# Side-chain preferences of a minibinder for UPF0225 protein ETU37_19980

The target is the bacterial UPF0225 protein ETU37_19980, or possibly one domain of it.

Target sequence: MGEPCPCGSGGPYVACCDPLHDGGAAATAEALMRSRYAAYALDRTDYVFRTWHPRTRPDDLTSAPMTWLGLDVLRTEDGGPDDDTGVVEFVARYQGPRGVERVHEVSRFERRAGRWVYVDGVVS

The binder is a 65-residue miniprotein with three helices.

Starting sequence: GKAMKEFVKKWDEAVAKARKISKEAEAEVKKLEKKGASQKAIGKVKRGGVSLTNLLYKYYAQIYQ

This is the structural model for those sequences.
Amino acid sequence: MGEPCPCGSGGPYVACCDPLHDGGAAATAEALMRSRYAAYALDRTDYVFRTWHPRTRPDDLTSAPMTWLGLDVLRTEDGGPDDDTGVVEFVARYQGPRGVERVHEVSRFERRAGRWVYVDGVVS
Amino acid sequence: GKAMKEFVKKWDEAVAKARKISKEAEAEVKKLEKKGASQKAIGKVKRGGVSLTNLLYKYYAQIYQ
């Protein structure tokens, strides 16, 4: 039981993204991606920062009052437990002043020192 | 009212700016890749503006300044 995870996995937060936010390692690129979405939704900028590849991480990360409304993972490519790279394509929705707005991204992930990190993405 | 209309305008400008910067950064990355630039040079461009989500946070926060 418990609150549903913001990432949309269908499970409760405490059994989904909470352990990852508490320091556990994501087993797959998709799990990392979902945990980062949940971190944005819960305003956990620290988690977003430390799971971003340092080569591509912005020099500063800003907190802002954004309201995330949902996540749909459309596909994955590699990114499994035995892979070192992965791709996740998703649509994330947030509240704009005139209604729901969307981010559609194909995101790249790498395993770095045994842990998945976000590298970058191409949006549309 | 007038305050709400100004907020919506500022919001639209922030989104448009974030999307423009992201698109220009993607184009610059492609240009650098074509000429064989280093991963360090490419990474610098990506840190400046490829992540649309981060750019949205950056410019959305400025509306509240």

Much of the site lies along a target loop running from W52 to W68, with Y40 contributed by a nearby helix. The loop includes a charged stretch around R55 and D59 and a less polar one at A64, P65 and M66. The rest of the site consists mainly of the target's Y94–V103 hairpin and its C-terminal strand, Y118–V123. All structures and binding effects described here come from computation, not from experiment.

Each trial makes one or more replacements in the binder and is compared with the running best, which is initially the starting design.

## The hairpin and the adjoining loop

Trial 1 is V8F/D12N/Y60G. On binder helix 1, V8 rests against target P97 and R98, and D12 forms a salt bridge with that arginine. On helix 3, Y60 covers target P65 and M66. Computed binding goes down sharply, and the binder can no longer be placed reliably. Added bulk at position 8, the lost charge and a helix-weakening glycine could each contribute.

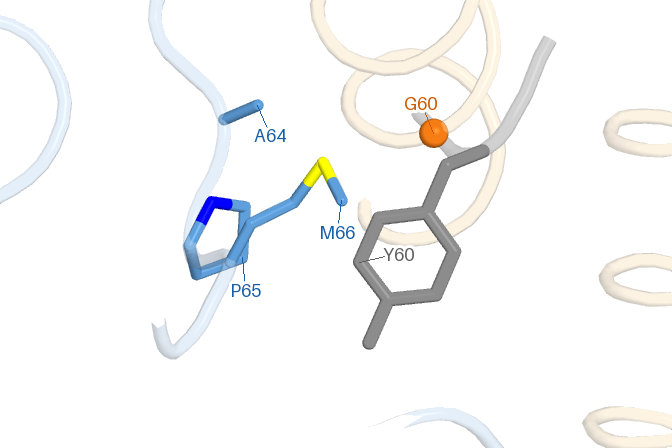
Y60G beside target A64, P65 and M66, with the old side chain in gray, the new residue in orange and target residues in blue. Throughout, dashed lines are the polar contacts of just the one model drawn; the text goes by what most predictions agree on, which may be fewer bonds.

Trial 2 combines W11I/G43E/Y60H. Binder W11, on helix 1, lies across target Y94, G96 and P97 and hydrogen-bonds to E101. Binder G43, on helix 2, grazes target R55, while Y60 meets target P65 and M66. The combination is predicted to be very damaging and yields no dependable model of the complex. Shrinking both aromatic side chains may remove too much nonpolar contact, though the effects cannot be separated.

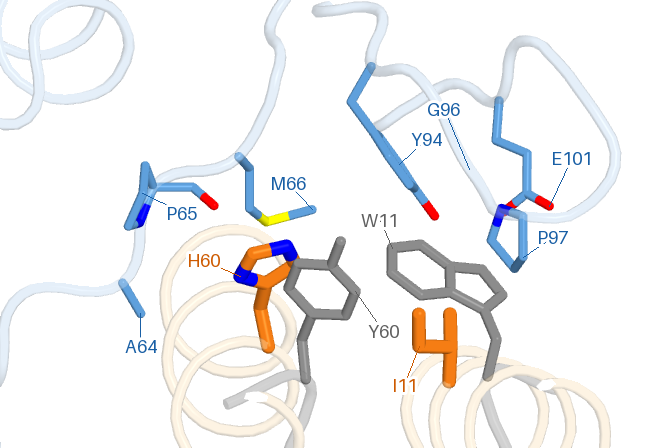
Y60H and W11I with target A64–M66, Y94, G96, P97 and E101.

Trial 3 makes the single replacement L52Y at the start of helix 3, where leucine contacts target V103 and V123. The predicted effect is positive, and L52Y enters the running best. Tyrosine touches the same valines, and its broader ring may cover them more fully. The gain comes despite the loss of a hydrogen bond from binder R19 to the backbone of target R102.

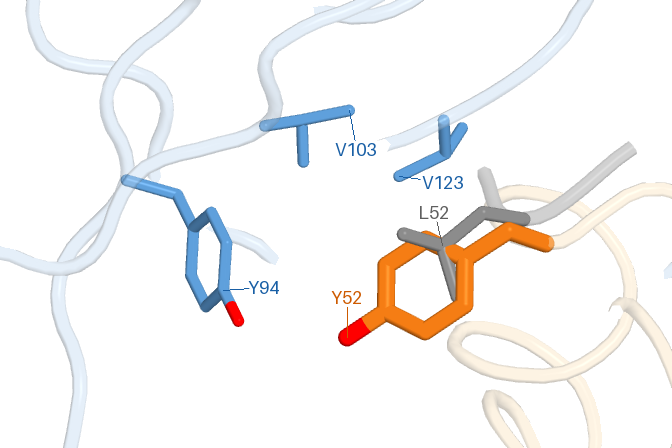
L52Y among target Y94, V103 and V123.

## The surface around Y40, M66 and W68

Trial 4 is V8I/G43N/Y57V. In the running best, V8 touches target P97 and G43 sits at the edge of target R55. Binder Y57, on helix 3, fits among target Y40, S63, A64, M66 and W68, hydrogen-bonding to the last. Computed binding goes down, so the set is dropped. Binder I8 reaches target P97 and R98, and N43 leans on target R55, but V57 loses target Y40 and W68. A likely explanation is that valine is too short to fill this space.

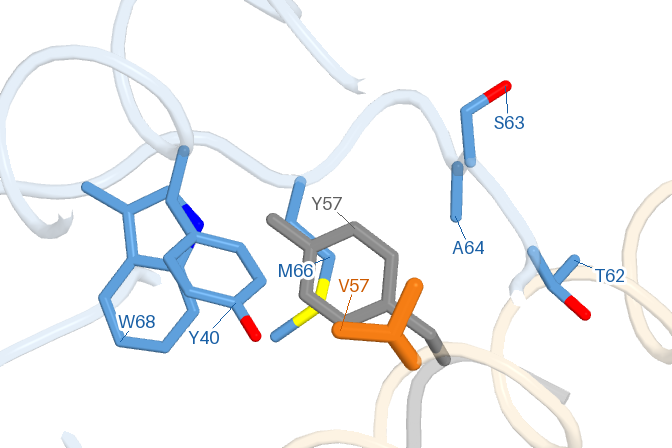
Y57V with target Y40, T62–A64, M66 and W68.

Trial 5 introduces W11N/N54W/Y57R. Binder W11 lies on the hairpin, Y57 reaches target Y40 and W68, and N54 on helix 3 only brushes target P58 and D60–T62. The predicted effect is strongly negative, with no trustworthy binding geometry. Polar or charged groups may be poor substitutes for rings on these largely nonpolar patches, and the new tryptophan could add crowding.

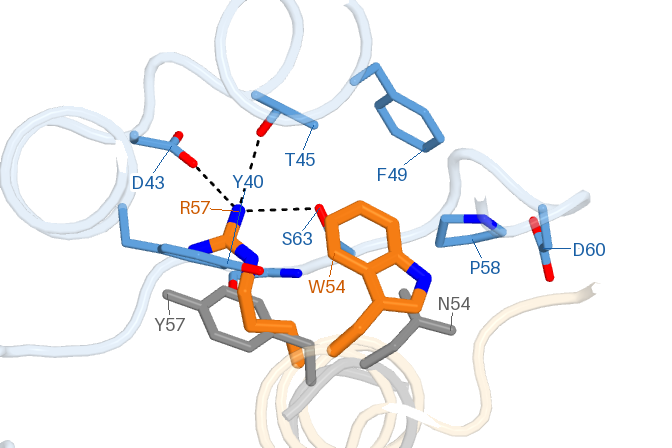
Y57R and N54W with target residues including Y40, P58, D60, S63 and A64.

In trial 6, Y60I replaces the tyrosine lying over target A64, P65 and M66. This is predicted to be advantageous and is carried forward with L52Y. Isoleucine keeps target A64 and M66 but gives up P65. Meanwhile binder W11 gains contact with target M66 and G96, and binder V8 with target R98. A compact hydrophobic side chain may let helix 1 settle closer while still covering the loop.

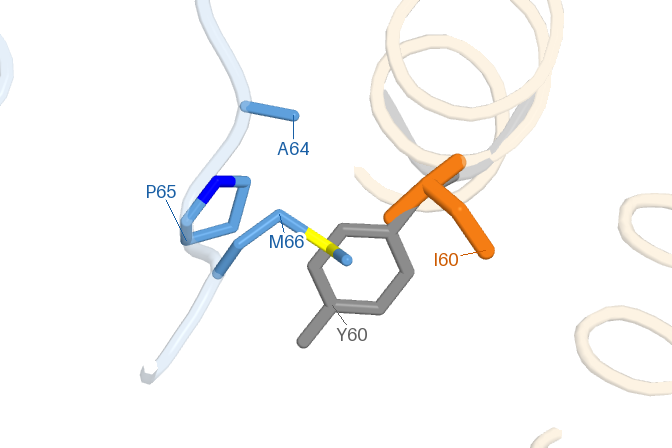
Y60I next to target A64, P65 and M66.

Trial 7 is W11Y/R47K/Y57I. Binder W11 now bridges target M66 and the hairpin, and Y57 occupies its site by target Y40 and W68. Binder R47, on helix 2, runs along target R55–R57 and hydrogen-bonds to the R55 backbone. Computed binding stays about level, and the running best is unchanged.

The binder shifts in this model. Its Y11 hydrogen-bonds to target Y94, K47 bonds to the backbone of target P54 and R57, and I57 still reaches target Y40, M66 and W68. Retaining an aromatic ring, a positive charge and a sizeable hydrophobic group at the respective positions seems to allow a comparable fit.

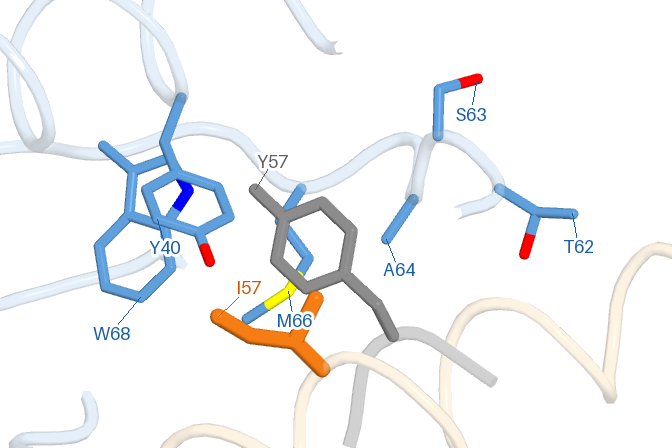
Y57I with target Y40, T62–A64, M66 and W68.

## The hairpin tip and the W52–T62 stretch

Trial 8 tests V8W alone, at the valine touching target P97 and R98. Computed binding goes down steeply, and valine stays. The tryptophan contacts target M66, Y94, G96 and P97, the surface used by binder W11, which loses its hydrogen bond to target E101. Binder R47 also loses its hold on target R55. The two tryptophans probably compete for one patch and disturb the wider interface.

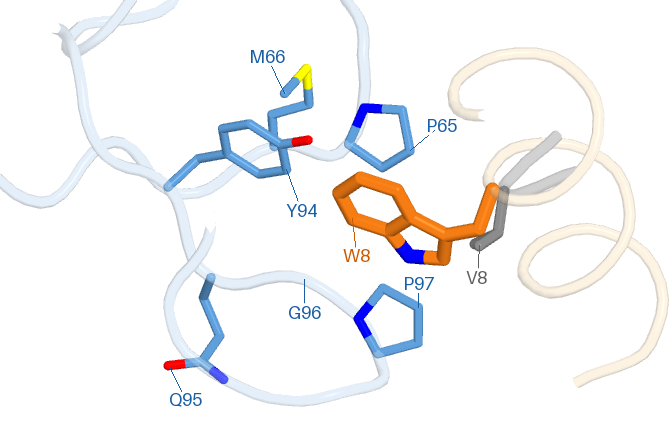
V8W near target P65, M66 and Y94–P97, with the old binder laid onto the new pose.

Trial 9, N54Y, changes an asparagine that contacts target P58 and hydrogen-bonds to the backbone of target D60. The replacement is predicted to be tolerated, without a gain, and is not kept. The ring lies against target P58 and L61, so added nonpolar contact may roughly offset the lost hydrogen bond.

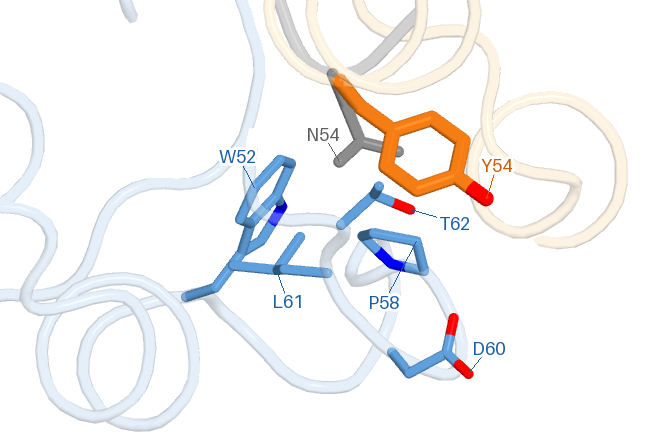
N54Y with target W52, P58 and D60–T62.

Trial 10 combines E26Q/G43N/S51N. Binder E26, on helix 1, touches target V122, and G43 skims target R55. Binder S51, in the loop before helix 3, sits against target W52. Computed binding goes up, and all three replacements join the running best.

Binder Q26 still meets target V122, N43 makes fuller contact with target R55, and N51 keeps target W52 while adding a hydrogen bond to Y118. The longer reach of the asparagines may help, but no replacement is isolated here, and G43N was also in the unfavorable trial 4.

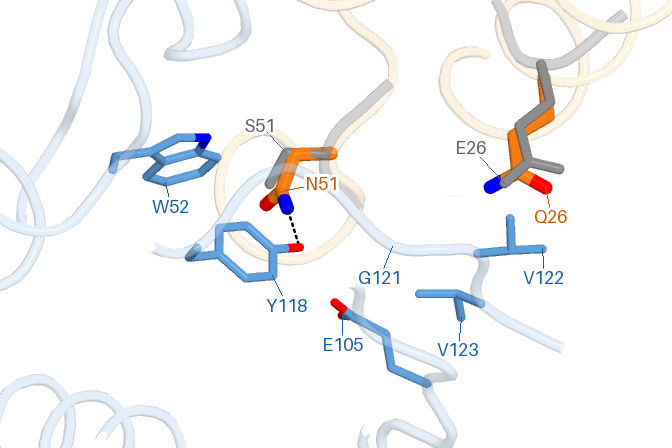
S51N and E26Q with target W52, E105, Y118 and G121–V123.

Trial 11 puts V8N at the contact with target P97 and R98. The predicted effect is neutral, so valine is retained. Asparagine touches the same residues. Together with V8W, this suggests that size matters more than polarity at binder position 8.

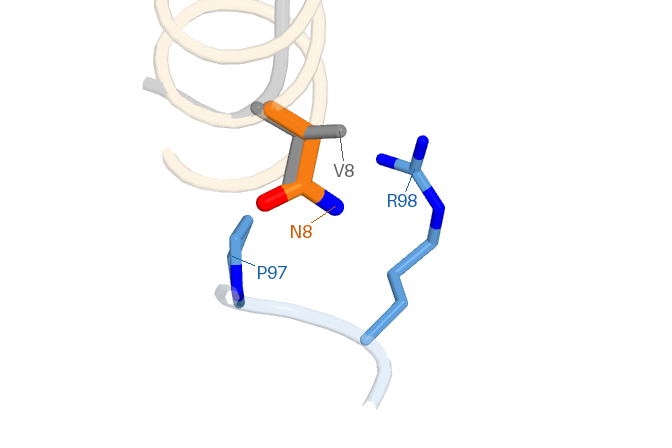
V8N beside target P97 and R98.

## The long loop and its neighboring strands

Trial 12 is L56I, on helix 3, where leucine contacts target M66 and Y94. Computed binding hardly moves, and leucine remains. Isoleucine has the same partners, presumably because it offers the same hydrophobic volume with different branching.

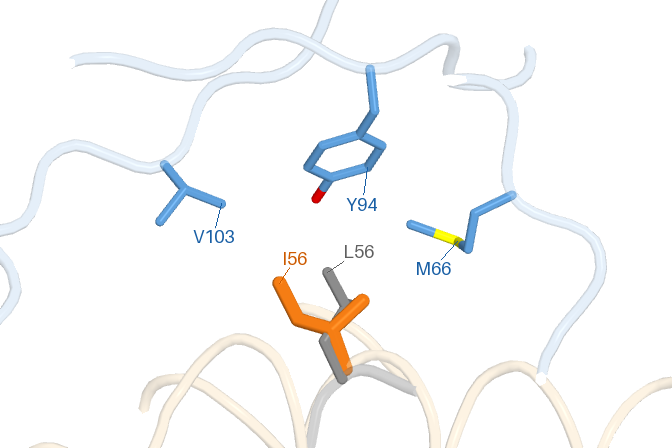
L56I among target M66, Y94 and V103.

In trial 13, R47F replaces the arginine that follows target R55–R57, bonds to the R55 backbone and shares a main-chain hydrogen bond with target D59. It is predicted to be tolerated but is not adopted. Phenylalanine makes only glancing contact with target R55 and T56, and binder K46 loses touch with T56 as well. The contacts do not explain why these losses cost so little.

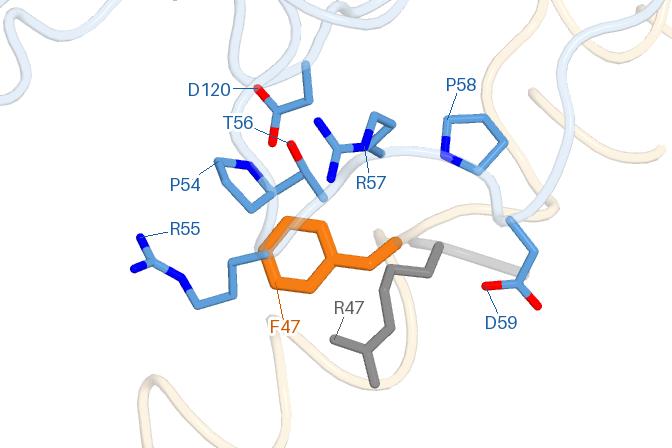
R47F with target P54–D59 and D120.

Trial 14 makes V50Y in the binder loop between helices 2 and 3, where valine has no consistent target partner. The predicted effect is positive, and the replacement is carried forward. Tyrosine only lightly meets target D120, G121 and V122. It might shield the strand edge or steady the binder loop, but such slight contact leaves the cause uncertain.

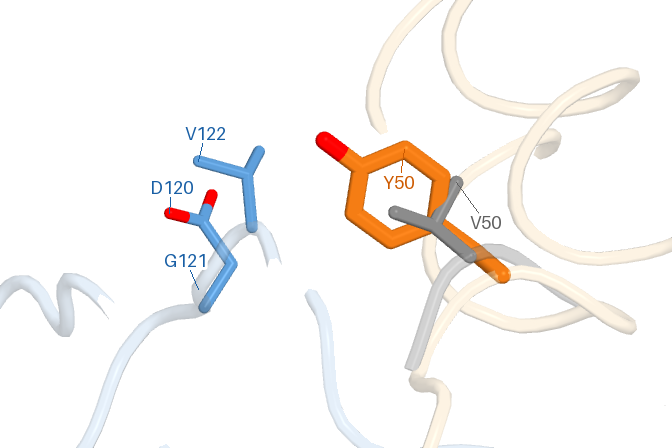
V50Y near target D120, G121 and V122.

Trial 15 is W11S/K46M/I60T. Binder W11 spans target M66, Y94, G96 and P97 and bonds to E101. Binder K46, on helix 2, touches target T56 and forms a salt bridge with D120, close to the like-charged R108. Binder I60 covers target A64 and M66. The set is predicted to be severely damaging and is discarded.

Binder S11 retains only target P97, M46 touches target D120 without a salt bridge, and T60 keeps only target A64. Uncovering target M66 and much of the hairpin is a plausible cause, although the lost ion pair may also matter.

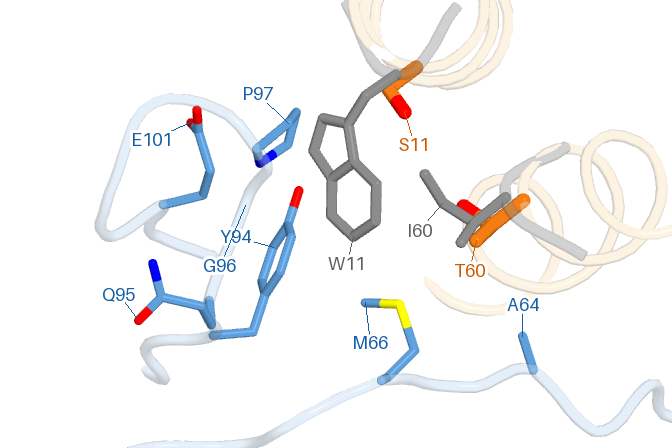
W11S and I60T with target A64, M66, Y94–P97 and E101.

Trial 16 applies Y57L to the tyrosine that contacts target Y40, T62–A64 and M66 and hydrogen-bonds to W68. Computed binding is essentially unchanged, and tyrosine is kept. Leucine holds on to target Y40, A64 and M66, while binder N54 and K58 gain contacts with target T62. The hydrogen bond to W68 thus appears dispensable. Both leucine and isoleucine reach target Y40, whereas valine does not, which suggests that hydrophobic reach matters more.

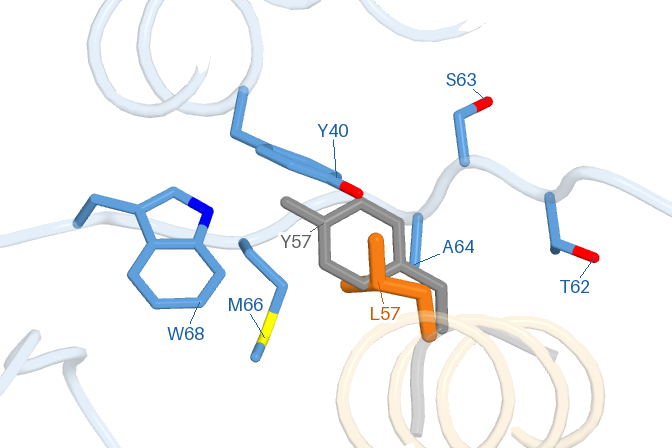
Y57L with target Y40, T62–A64, M66 and W68.

## The interface as a whole

The overall best is the design from trial 14, carrying E26Q/G43N/V50Y/S51N/L52Y/Y60I. Its predicted binding is far better than that of the starting design, and its interface is modelled with confidence.

Final sequence: GKAMKEFVKKWDEAVAKARKISKEAQAEVKKLEKKGASQKAINKVKRGGYNYTNLLYKYIAQIYQ

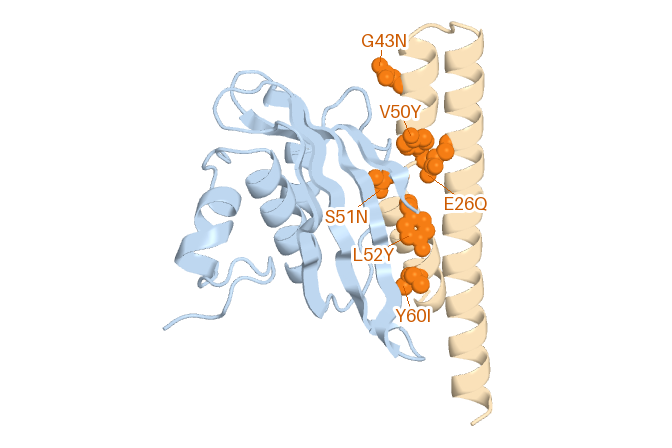
The whole final complex, with the target in pale blue, the binder in pale orange and side chains that differ from the start as orange spheres.

The predictions favor a hydrophobic face built from binder positions 11, 52, 56, 57 and 60. Position 11 appears to need an aromatic ring against the target hairpin, although it was only changed in combinations. Tyrosine is preferred to leucine at 52, over target V103 and V123, and isoleucine to tyrosine at 60, over target A64 and M66. Leucine and isoleucine both suit 56, and 57 accepts tyrosine or an aliphatic side chain long enough to reach target Y40.

Around that face, the predictions favor a modest-sized residue at binder position 8, tyrosine at 50, and Q26, N43 and N51 as a set. Positions 47 and 54 each accept an aromatic replacement without benefit. The clearest thing to avoid is tryptophan at 8. On the weaker evidence of combined replacements, the predictions also disfavor non-aromatic residues at 11, valine or arginine at 57, glycine or polar residues at 60, and loss of the salt bridges to target R98 and D120.